User: An aspartate sits in a loop of the target, among several other acidic residues, facing a nanobody. The target is a histidine phosphatase family protein from Pseudomonas.

Target sequence: MPIRLSFICHARTEAQRLGRFPQDEPAESKSLEKAGQLATVLKKPVRILCAPETRTLQTAHALGSEIEIVPALEEYDFGDWRGQSLSDLQESTPQALADWLSNPYAAPHHGESVQDLCLRVGAWLDEFREEGHFAVVTHPFVIRAAILHALAASTASFNLIDIEPLAVVDLRFNERWRLRF

Starting nanobody: QVQLQESGGGLVQAGGSLRLSCAASGRTLSDLHIGWFRQAPGKEREFVAAVRGYSGKTYYADSVKGRFTISRDNAKNTVFLQMNSLKPEDTAVYYCAGVIIANGLRSPDTYDYWGKGTQVTVSS

This is the structural model for those sequences.
Amino acid sequence: MPIRLSFICHARTEAQRLGRFPQDEPAESKSLEKAGQLATVLKKPVRILCAPETRTLQTAHALGSEIEIVPALEEYDFGDWRGQSLSDLQESTPQALADWLSNPYAAPHHGESVQDLCLRVGAWLDEFREEGHFAVVTHPFVIRAAILHALAASTASFNLIDIEPLAVVDLRFNERWRLRF
Amino acid sequence: QVQLQESGGGLVQAGGSLRLSCAASGRTLSDLHIGWFRQAPGKEREFVAAVRGYSGKTYYADSVKGRFTISRDNAKNTVFLQMNSLKPEDTAVYYCAGVIIANGLRSPDTYDYWGKGTQVTVSS
């Protein structure tokens, strides 16, 4: 049962540029223009799956018009840290930040742990049963979780993966998930 | 268009149990994050428990951990709050709240949809 998921990181936001944890902010217009150019690289019409946030919806609409919202692809729940800057957290609660960065089970912000995220993304991947090629517009942390699942990698590797805006990551399923460059 | 309706409140003696229900309409539970909040007279509305839509991950306030359990019946599109070992301090109006897109489920400001509330009174 061949499946191809082209994971696409949402277009760049001001929060990313300013080093803040996300809220439901829109993507920057210049980055959305680049997303439109990405649509020409996709060789045929693909079905579009999209996380529910504003920034992912805007990115998905730059790729095509028929979009299915998938709640499982939603952003990592940053809890109390939503909208806060990394530098402010480093100053005010440095131990909580260090714990979060080193322990995938930690949720000092009272949101999701990295382990929680990896479990829901992995479950979605293993439940996905539609043959064909899909564009999957989502968030950097969700794409990291998908990569770890495909590689059967430890959650300790989560922070070793950097996902840039509009990056494309291919996962292919034939009896098992495989990461494809 | 999402509507939430609580039921199951009432009067109970300390140490007793109640089960609150929150019936949702307009959206399936897999699309909604649902939280329970409570407000005692003269106090601010406070977080009690929440459940995420897709993953089913649960969150609890420290004051209720081990005593309260949030659960879902997706076929009935209903979220439950089982409240055991009730204390007089649990006396409040309990509100069910919902949101489709959320970060930070412990904050009441996160939620877009609210029920009318149901009174829980715990007597000594």
């Amino acid at each position: 049962m061949p499946i191809r998921l082209s994971f696409i990181c949402h277009a760049r936001t001001e929060a990313q540029r300013l080093g803040r944890f996300p809220q439901d902010e829109p993507a920057e217009s210049k980055s959305l223009e680049k997303a439109g150019q990405l649509a020409t690289v996709l060789k045929k019409p693909v079905r579009i799956l999209c996380a529910p946030e504003t920034r992912t919806l805007q990115t998905a609409h730059a790729l095509g018009s028929e979009i299915e919202i998938v709640p499982a692809l939603e952003e990592y729940d940053f809890g109390d840290w939503r909208g806060q800057s990394l530098s402010d957290l480093q100053e005010s609660t440095p131990q909580a930040l260090a714990d979060w960065l080193s322990n995938p089970y930690a949720a000092p912000h009272h949101g999701e742990s990295v382990q929680d995220l990896c479990l829901r993304v992995g479950a979605w991947l293993d439940e996905f049963r539609e043959e064909g090629h899909f564009a999957v517009v989502t968030h950097p942390f969700v794409i990291r979780a998908a990569i770890l699942h495909a590689l059967a990698a430890s959650t300790a590797s989560f922070n070793l993966i950097d996902i840039e805006p509009l990056a494309v990551v291919d996962l292919r399923f034939n009896e098992r998930w495989r990461l494809r460059f | 268009q999402v509507q939430l309706q609580e039921s199951g409140g009432g009067l109970v003696q300390a140490g007793g149990s109640l089960r609150l229900s929150c019936a949702a309409s307009g959206r399936t539970l897999s699309d909604l994050h649902i939280g329970w909040f409570r407000q005692a007279p003269g106090k601010e509305r406070e977080f009690v428990a929440a459940v995420r839509g897709y993953s089913g991950k649960t969150y609890y306030a420290d004051s209720v951990k081990g005593r309260f359990t949030i659960s879902r019946d997706n076929a009935k599109n209903t979220v439950f709050l089982q409240m055991n070992s009730l204390k007089p301090e649990d006396t409040a109006v309990y509100y069910c709240a919902g949101v489709i897109i959320a970060n930070g489920l412990r904050s009441p400001d996160t939620y877009d949809y609210w029920g009318k509330g149901t009174q829980v009174t715990v007597s000594s």

How does the nanobody meet that aspartate?

Advisor: Structures and outcomes here are computed, not measured, with each effect drawn from a comparison of predicted interfaces. The aspartate is the target's D77, and the binder reaches it from both CDR2 and CDR3. Numbering runs sequentially along each chain, without an antibody scheme.

User: Take the swap R52L in CDR2. Is the variant predicted to bind less or more avidly than the start?

Advisor: Much less avidly. The binder's R52 forms salt bridges with the target's E74 and D77 and lies against D77 and E112. With leucine, no reliable binding pose emerges. The likely reason is that a short, nonpolar side chain leaves this acidic cluster without a partner.

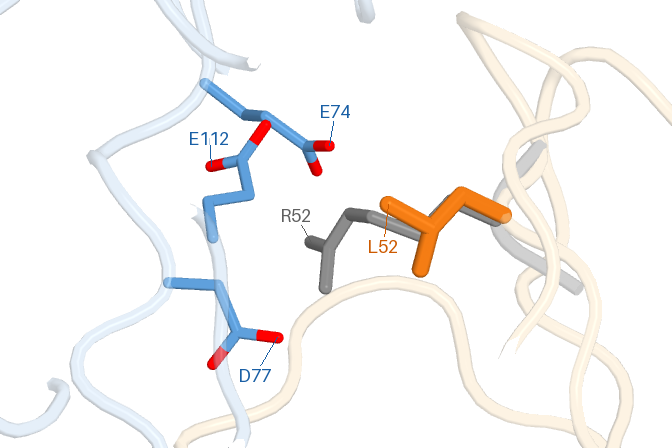
R52L is laid onto the earlier pose near the target's E74, D77 and E112, with the old side chain gray, the new one orange and target residues blue. In every panel, a dashed line is a polar contact in that particular model; the text follows the consensus of the predictions, so the two can differ.

User: If N103S were made in CDR3, would the binder be expected to lose grip?

Advisor: Yes, its predicted grip loosens. N103 rests against the target's D77 and R82, hydrogen-bonds to the backbone of F78 and G79, and bonds to R82 through its own backbone. Serine keeps only some packing against R82, probably because its hydroxyl lacks the reach of the amide.

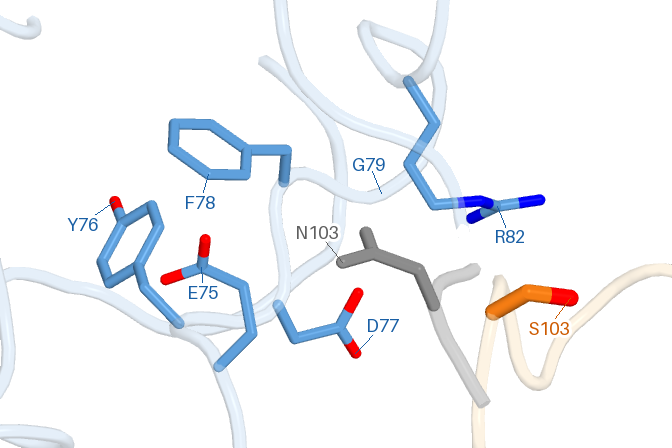
N103S is shown with the target's D77, F78, G79 and R82.

User: Does G104L, next door, show enhanced affinity in the model?

Advisor: No, predicted affinity is greatly diminished. The backbone of G104 hydrogen-bonds to the target's D77, and the leucine variant has no dependable placement on the target. Having no side chain may be what lets glycine bring the loop so close.

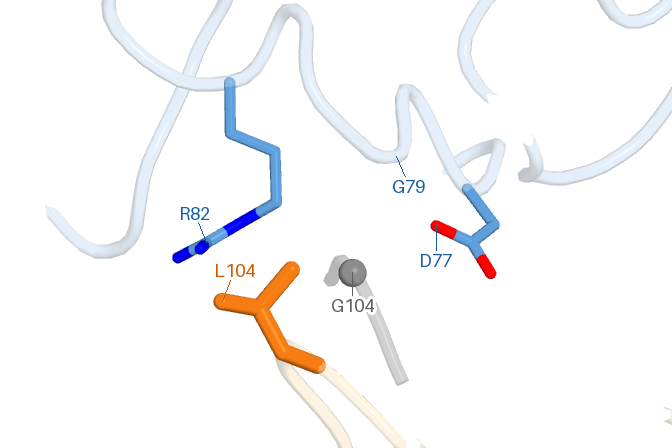
G104L is shown with the target's D77, G79 and R82.

User: Predict the outcome of R52Y on complex formation.

Advisor: Complex formation is predicted to be strongly disfavored. The model finds no convincing complex to replace the one in which R52 pairs with the target's E74 and D77. Tyrosine is large and can donate a hydrogen bond, but that apparently cannot stand in for a positive charge.

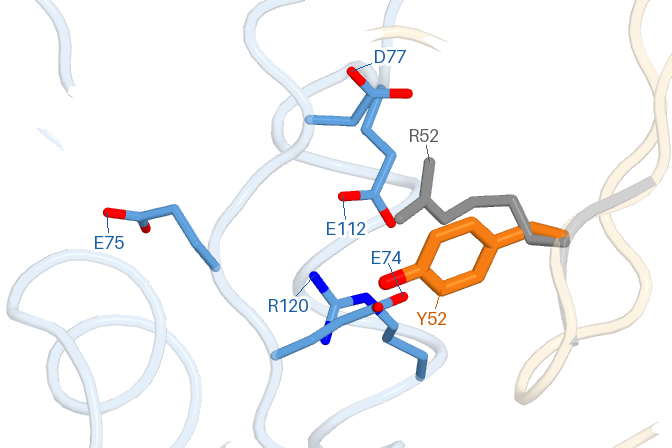
R52Y is laid onto the earlier pose near the target's E74, D77 and E112.

User: Is S107P, in CDR3, going to bind worse?

Advisor: Yes, far worse by the prediction. S107 only grazes the target's R82, yet the proline variant settles into no clear pose. So light a contact does not explain the loss. Proline restricts the backbone and removes its amide hydrogen, so it may distort the loop.

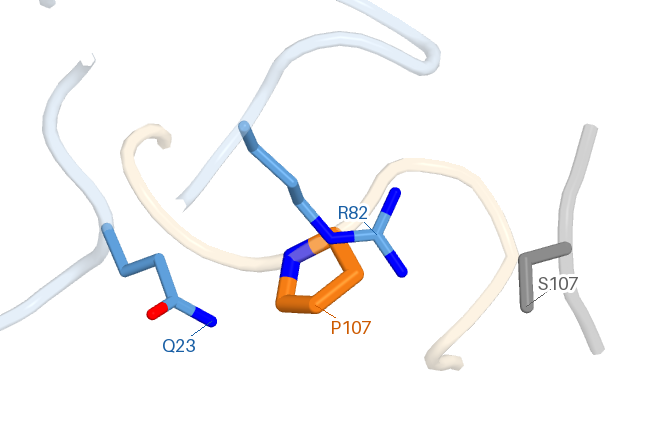
S107P is laid onto the earlier pose near the target's Q23 and R82.

User: If we swap in G104R, does the binder hold on any differently?

Advisor: Yes, it is predicted to lose much of its hold. Arginine might seem a natural partner for the target's D77, but glycine's backbone bond to that residue gives way to an uncertain pose. With leucine faring similarly, the inference is that this position lacks room for bulk or needs glycine's flexibility.

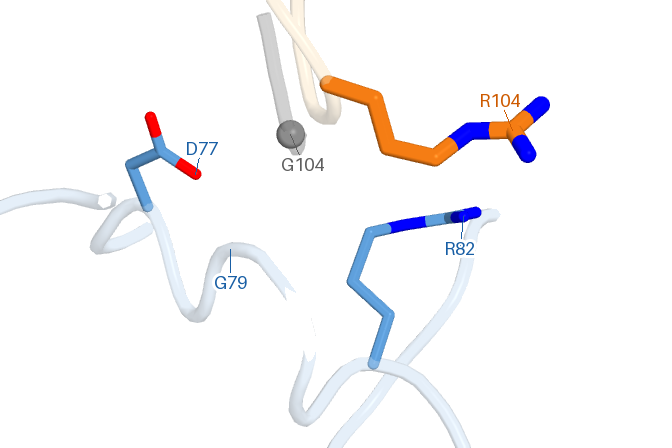
G104R is shown with the target's D77, G79 and R82.

User: Is H33K, in CDR1, expected to bind less or more avidly?

Advisor: Less avidly. H33 hydrogen-bonds to the target's E74, and lysine turns that into a salt bridge. Elsewhere, though, the binder's N103 stops packing against R82, and G104 loses its backbone bond to D77. The new charge pair seems not to repay the disturbance to CDR3. The starting sequence remains the best design so far.

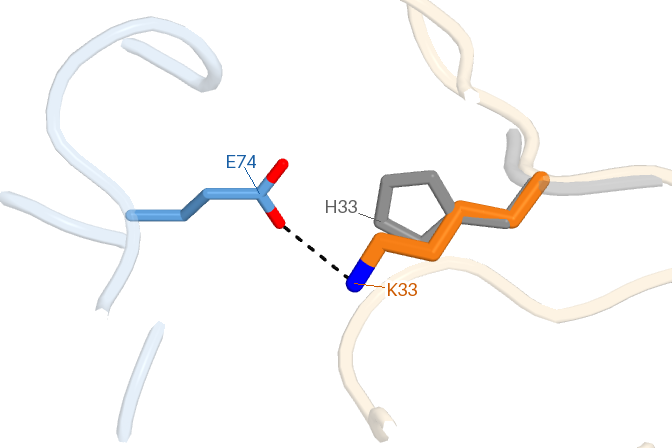
H33K is shown with the target's E74.

User: Would I101E, in CDR3, cost the binder its grip?

Advisor: Yes, the modelled grip loosens sharply. I101 lies against the target's P52 and E53, whereas the glutamate variant cannot be placed with confidence. It probably gives up nonpolar packing while bringing a negative charge close to E53 and D24.

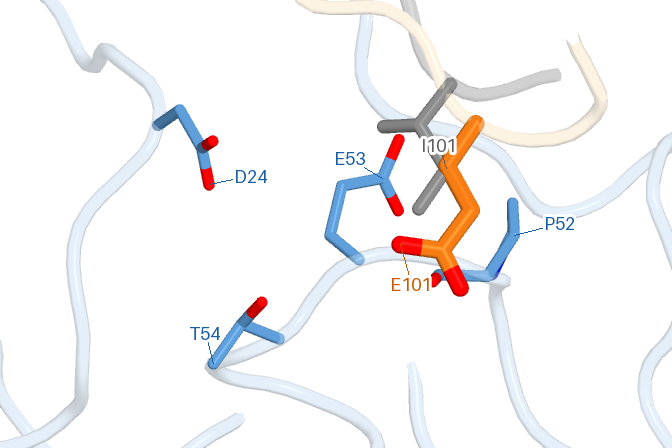
I101E is shown with the target's D24, P52, E53 and T54.

User: Does I101F show enhanced affinity over the best design so far?

Advisor: Yes, predicted affinity is enhanced. Phenylalanine keeps isoleucine's contacts with the target's P52 and E53 and extends to D24 and E74. A broad, uncharged ring can plausibly cover the proline and the carbon portions of the acidic side chains without repulsion.

Other binder residues adjust too. D31 now meets the target's P71, H33 packs against E74, and R52 gains a salt bridge with E112, while the packing of R52 on D77 and of Y59 on G111 is lost. I101F is carried forward.

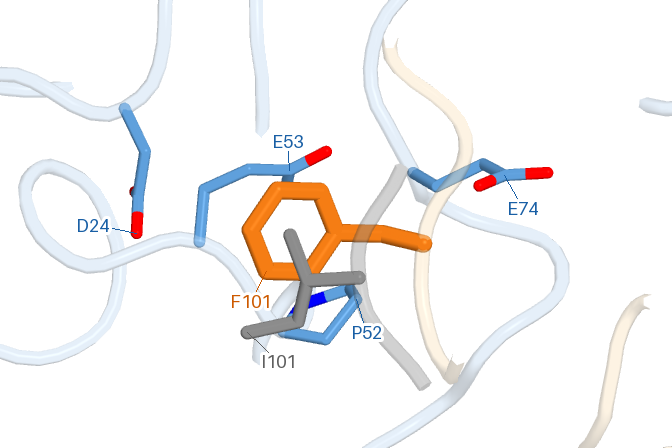
I101F is shown with the target's D24, P52, E53 and E74.

User: What does Y54K, in CDR2, do to complex formation?

Advisor: It is predicted to disfavor it heavily. Y54 lies against the target's A72 and the helix residues R120 and W124, with hydrogen bonds to E127 and the backbone of W124. Lysine yields no trustworthy pose. It could in principle pair with E127, but it lacks the flat ring and would bring a positive charge near R120, which may explain the loss.

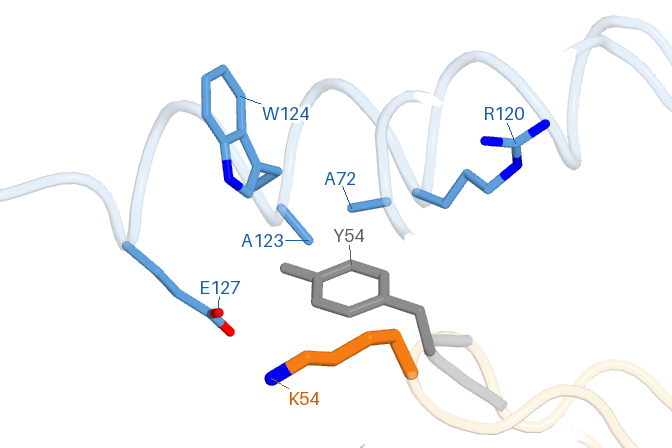
Y54K is shown with the target's A72, R120, A123, W124 and E127.

User: Is R106L, in CDR3, going to bind worse?

Advisor: No, it is predicted to bind better. Arginine and leucine both rest against the target's H110, and the arginine has no salt bridge to give up. An unfavorable approach between the binder's R52 and the target's R120, both positive, also disappears. That relief may contribute, and a nonpolar side chain seems sufficient beside H110. R106L joins I101F in the best design so far.

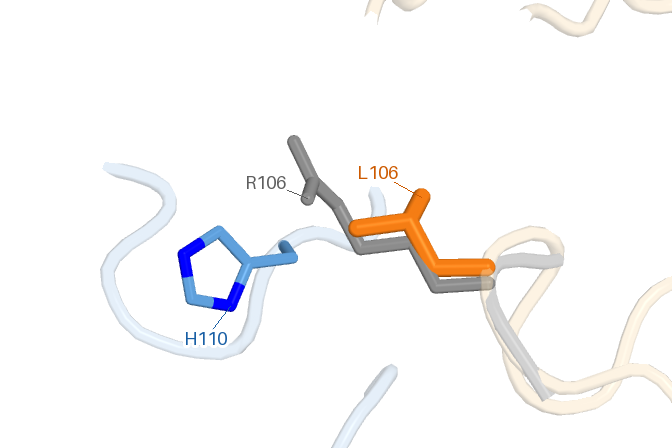
R106L is shown with the target's H110.

User: If we swap in L105I, its neighbor, does the hold change?

Advisor: Yes, the modelled binder holds on better. L105 only brushes the target's D77, while I105 hydrogen-bonds to it through the backbone. Isoleucine branches closer to the main chain, which may steer the loop into a suitable shape. The gain comes even though the binder's R52 loses its salt bridge with E74. L105I is kept along with the earlier two swaps.

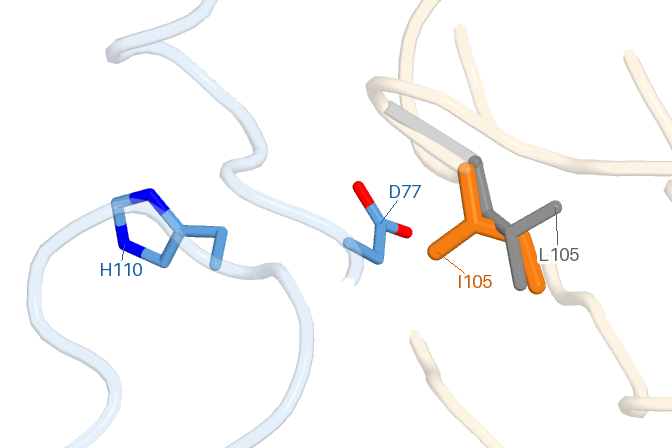
L105I is shown with the target's D77 and H110.

User: Is Y59H, in CDR2, predicted to bind less or more avidly?

Advisor: Far less avidly. In the best design so far, Y59 hydrogen-bonds to the backbone of the target's G111. With histidine, the model gives no firm arrangement of the two proteins. The shorter side chain probably cannot reach as far as the tyrosine hydroxyl, although one bond may not account for the whole loss.

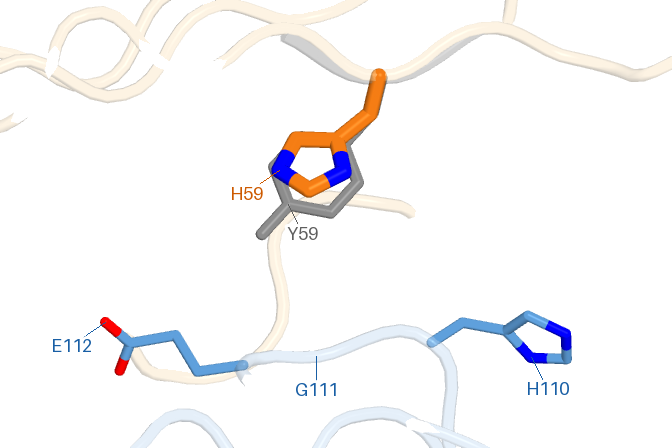
Y59H is laid onto the earlier pose near the target's H110, G111 and E112.

User: If R52H were made, would the binder lose grip?

Advisor: Yes, its grip is expected to loosen greatly. R52 now lies against the target's D77 and E112 and keeps its salt bridge with D77. Histidine, shorter and mostly uncharged at neutral pH, produces no credible pose. Together with leucine and tyrosine, it suggests that the position needs a long, positively charged side chain.

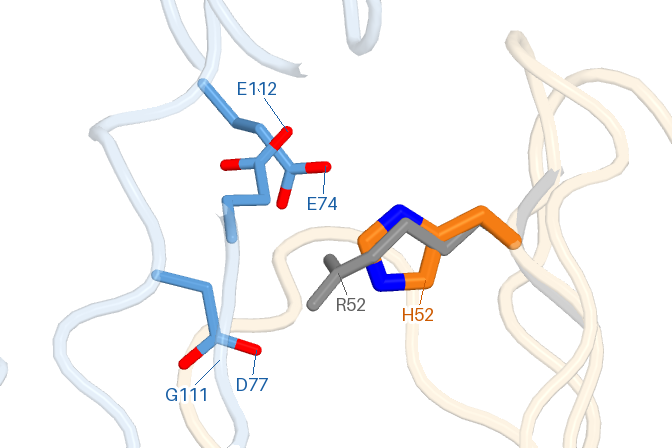
R52H is laid onto the earlier pose near the target's E74, D77, G111 and E112.

User: Does N103S show enhanced affinity when made on the current best design?

Advisor: No, predicted affinity is greatly diminished, a larger drop than on the starting sequence. Here N103 hydrogen-bonds to the backbone of the target's P22, lies against R82 and bonds to it through its own backbone. Serine makes only faint contact with D77, F78 and R82. The binder's R52 regains its salt bridge with E74, but I100 loses its packing against the target's P71. In both settings, serine appears too short to sustain asparagine's hydrogen bonds.

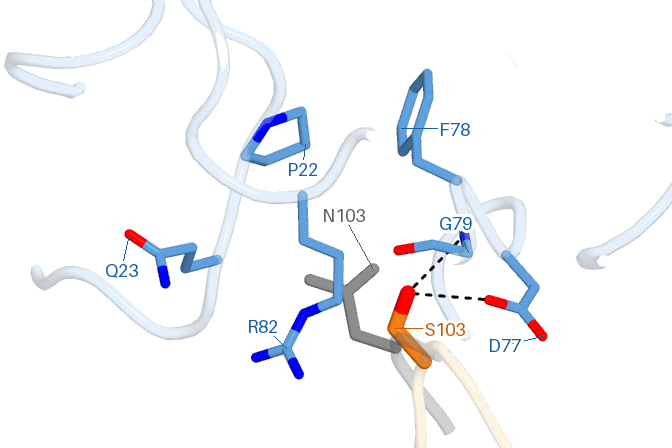
N103S is shown with the target's P22, D77, F78 and R82.

User: Predict the effect of D31W, in CDR1, on complex formation.

Advisor: Complex formation is predicted to be strongly disfavored. D31 rests against the target's P71. Aromatic rings often stack well on proline, but the tryptophan variant has no well-defined pose. It may be too bulky here, though the contacts do not settle the cause.

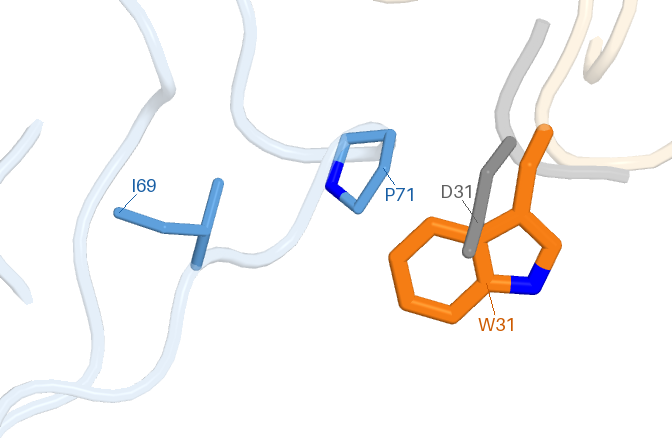
D31W is shown with the target's I69 and P71.

User: Which design comes out best overall?

Advisor: The one carrying I101F, L105I and R106L, all in CDR3. It is predicted to bind far better than the start, and its interface is modelled with confidence.

Final sequence: QVQLQESGGGLVQAGGSLRLSCAASGRTLSDLHIGWFRQAPGKEREFVAAVRGYSGKTYYADSVKGRFTISRDNAKNTVFLQMNSLKPEDTAVYYCAGVIFANGILSPDTYDYWGKGTQVTVSS

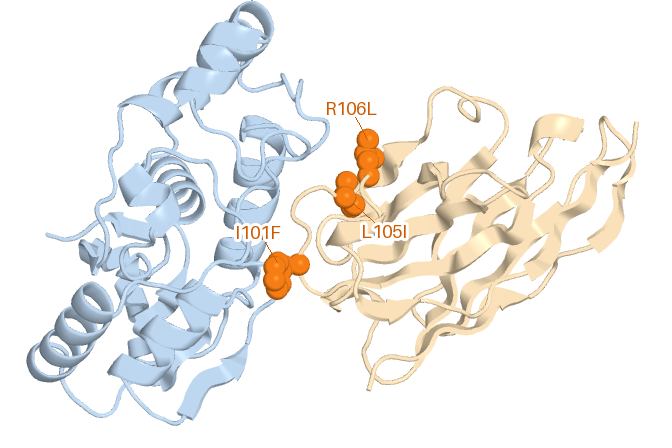
The final complex is shown with the target pale blue, the binder pale orange and the side chains that differ from the start as orange spheres.

User: What does this target want from a binder?

Advisor: The predictions favor an interface built around the target's D77, which takes a salt bridge from the binder's R52 and hydrogen bonds from the backbone of G104 and I105. That calls for arginine at 52, glycine at 104 and isoleucine over leucine at 105. Nearby, asparagine at 103 supplies polar contacts with the target's P22 and R82, and histidine at 33 suits E74 better than lysine does.

Around that center, they favor an uncharged aromatic ring at binder position 101, over the target's P52 and E53, and leucine over arginine at 106, beside H110. Tyrosine is preferred at 54, against the helix bearing R120, W124 and E127, and at 59, reaching the backbone of G111.

They argue against removing the charge at binder position 52, adding bulk at 104 or 31, shortening 103 or 59, and placing an acid at 101, lysine at 54 or proline at 107. Although the site is acidic, none of the swaps that add positive charge improves predicted binding, while the gains come from uncharged side chains that appear to refine the fit of CDR3.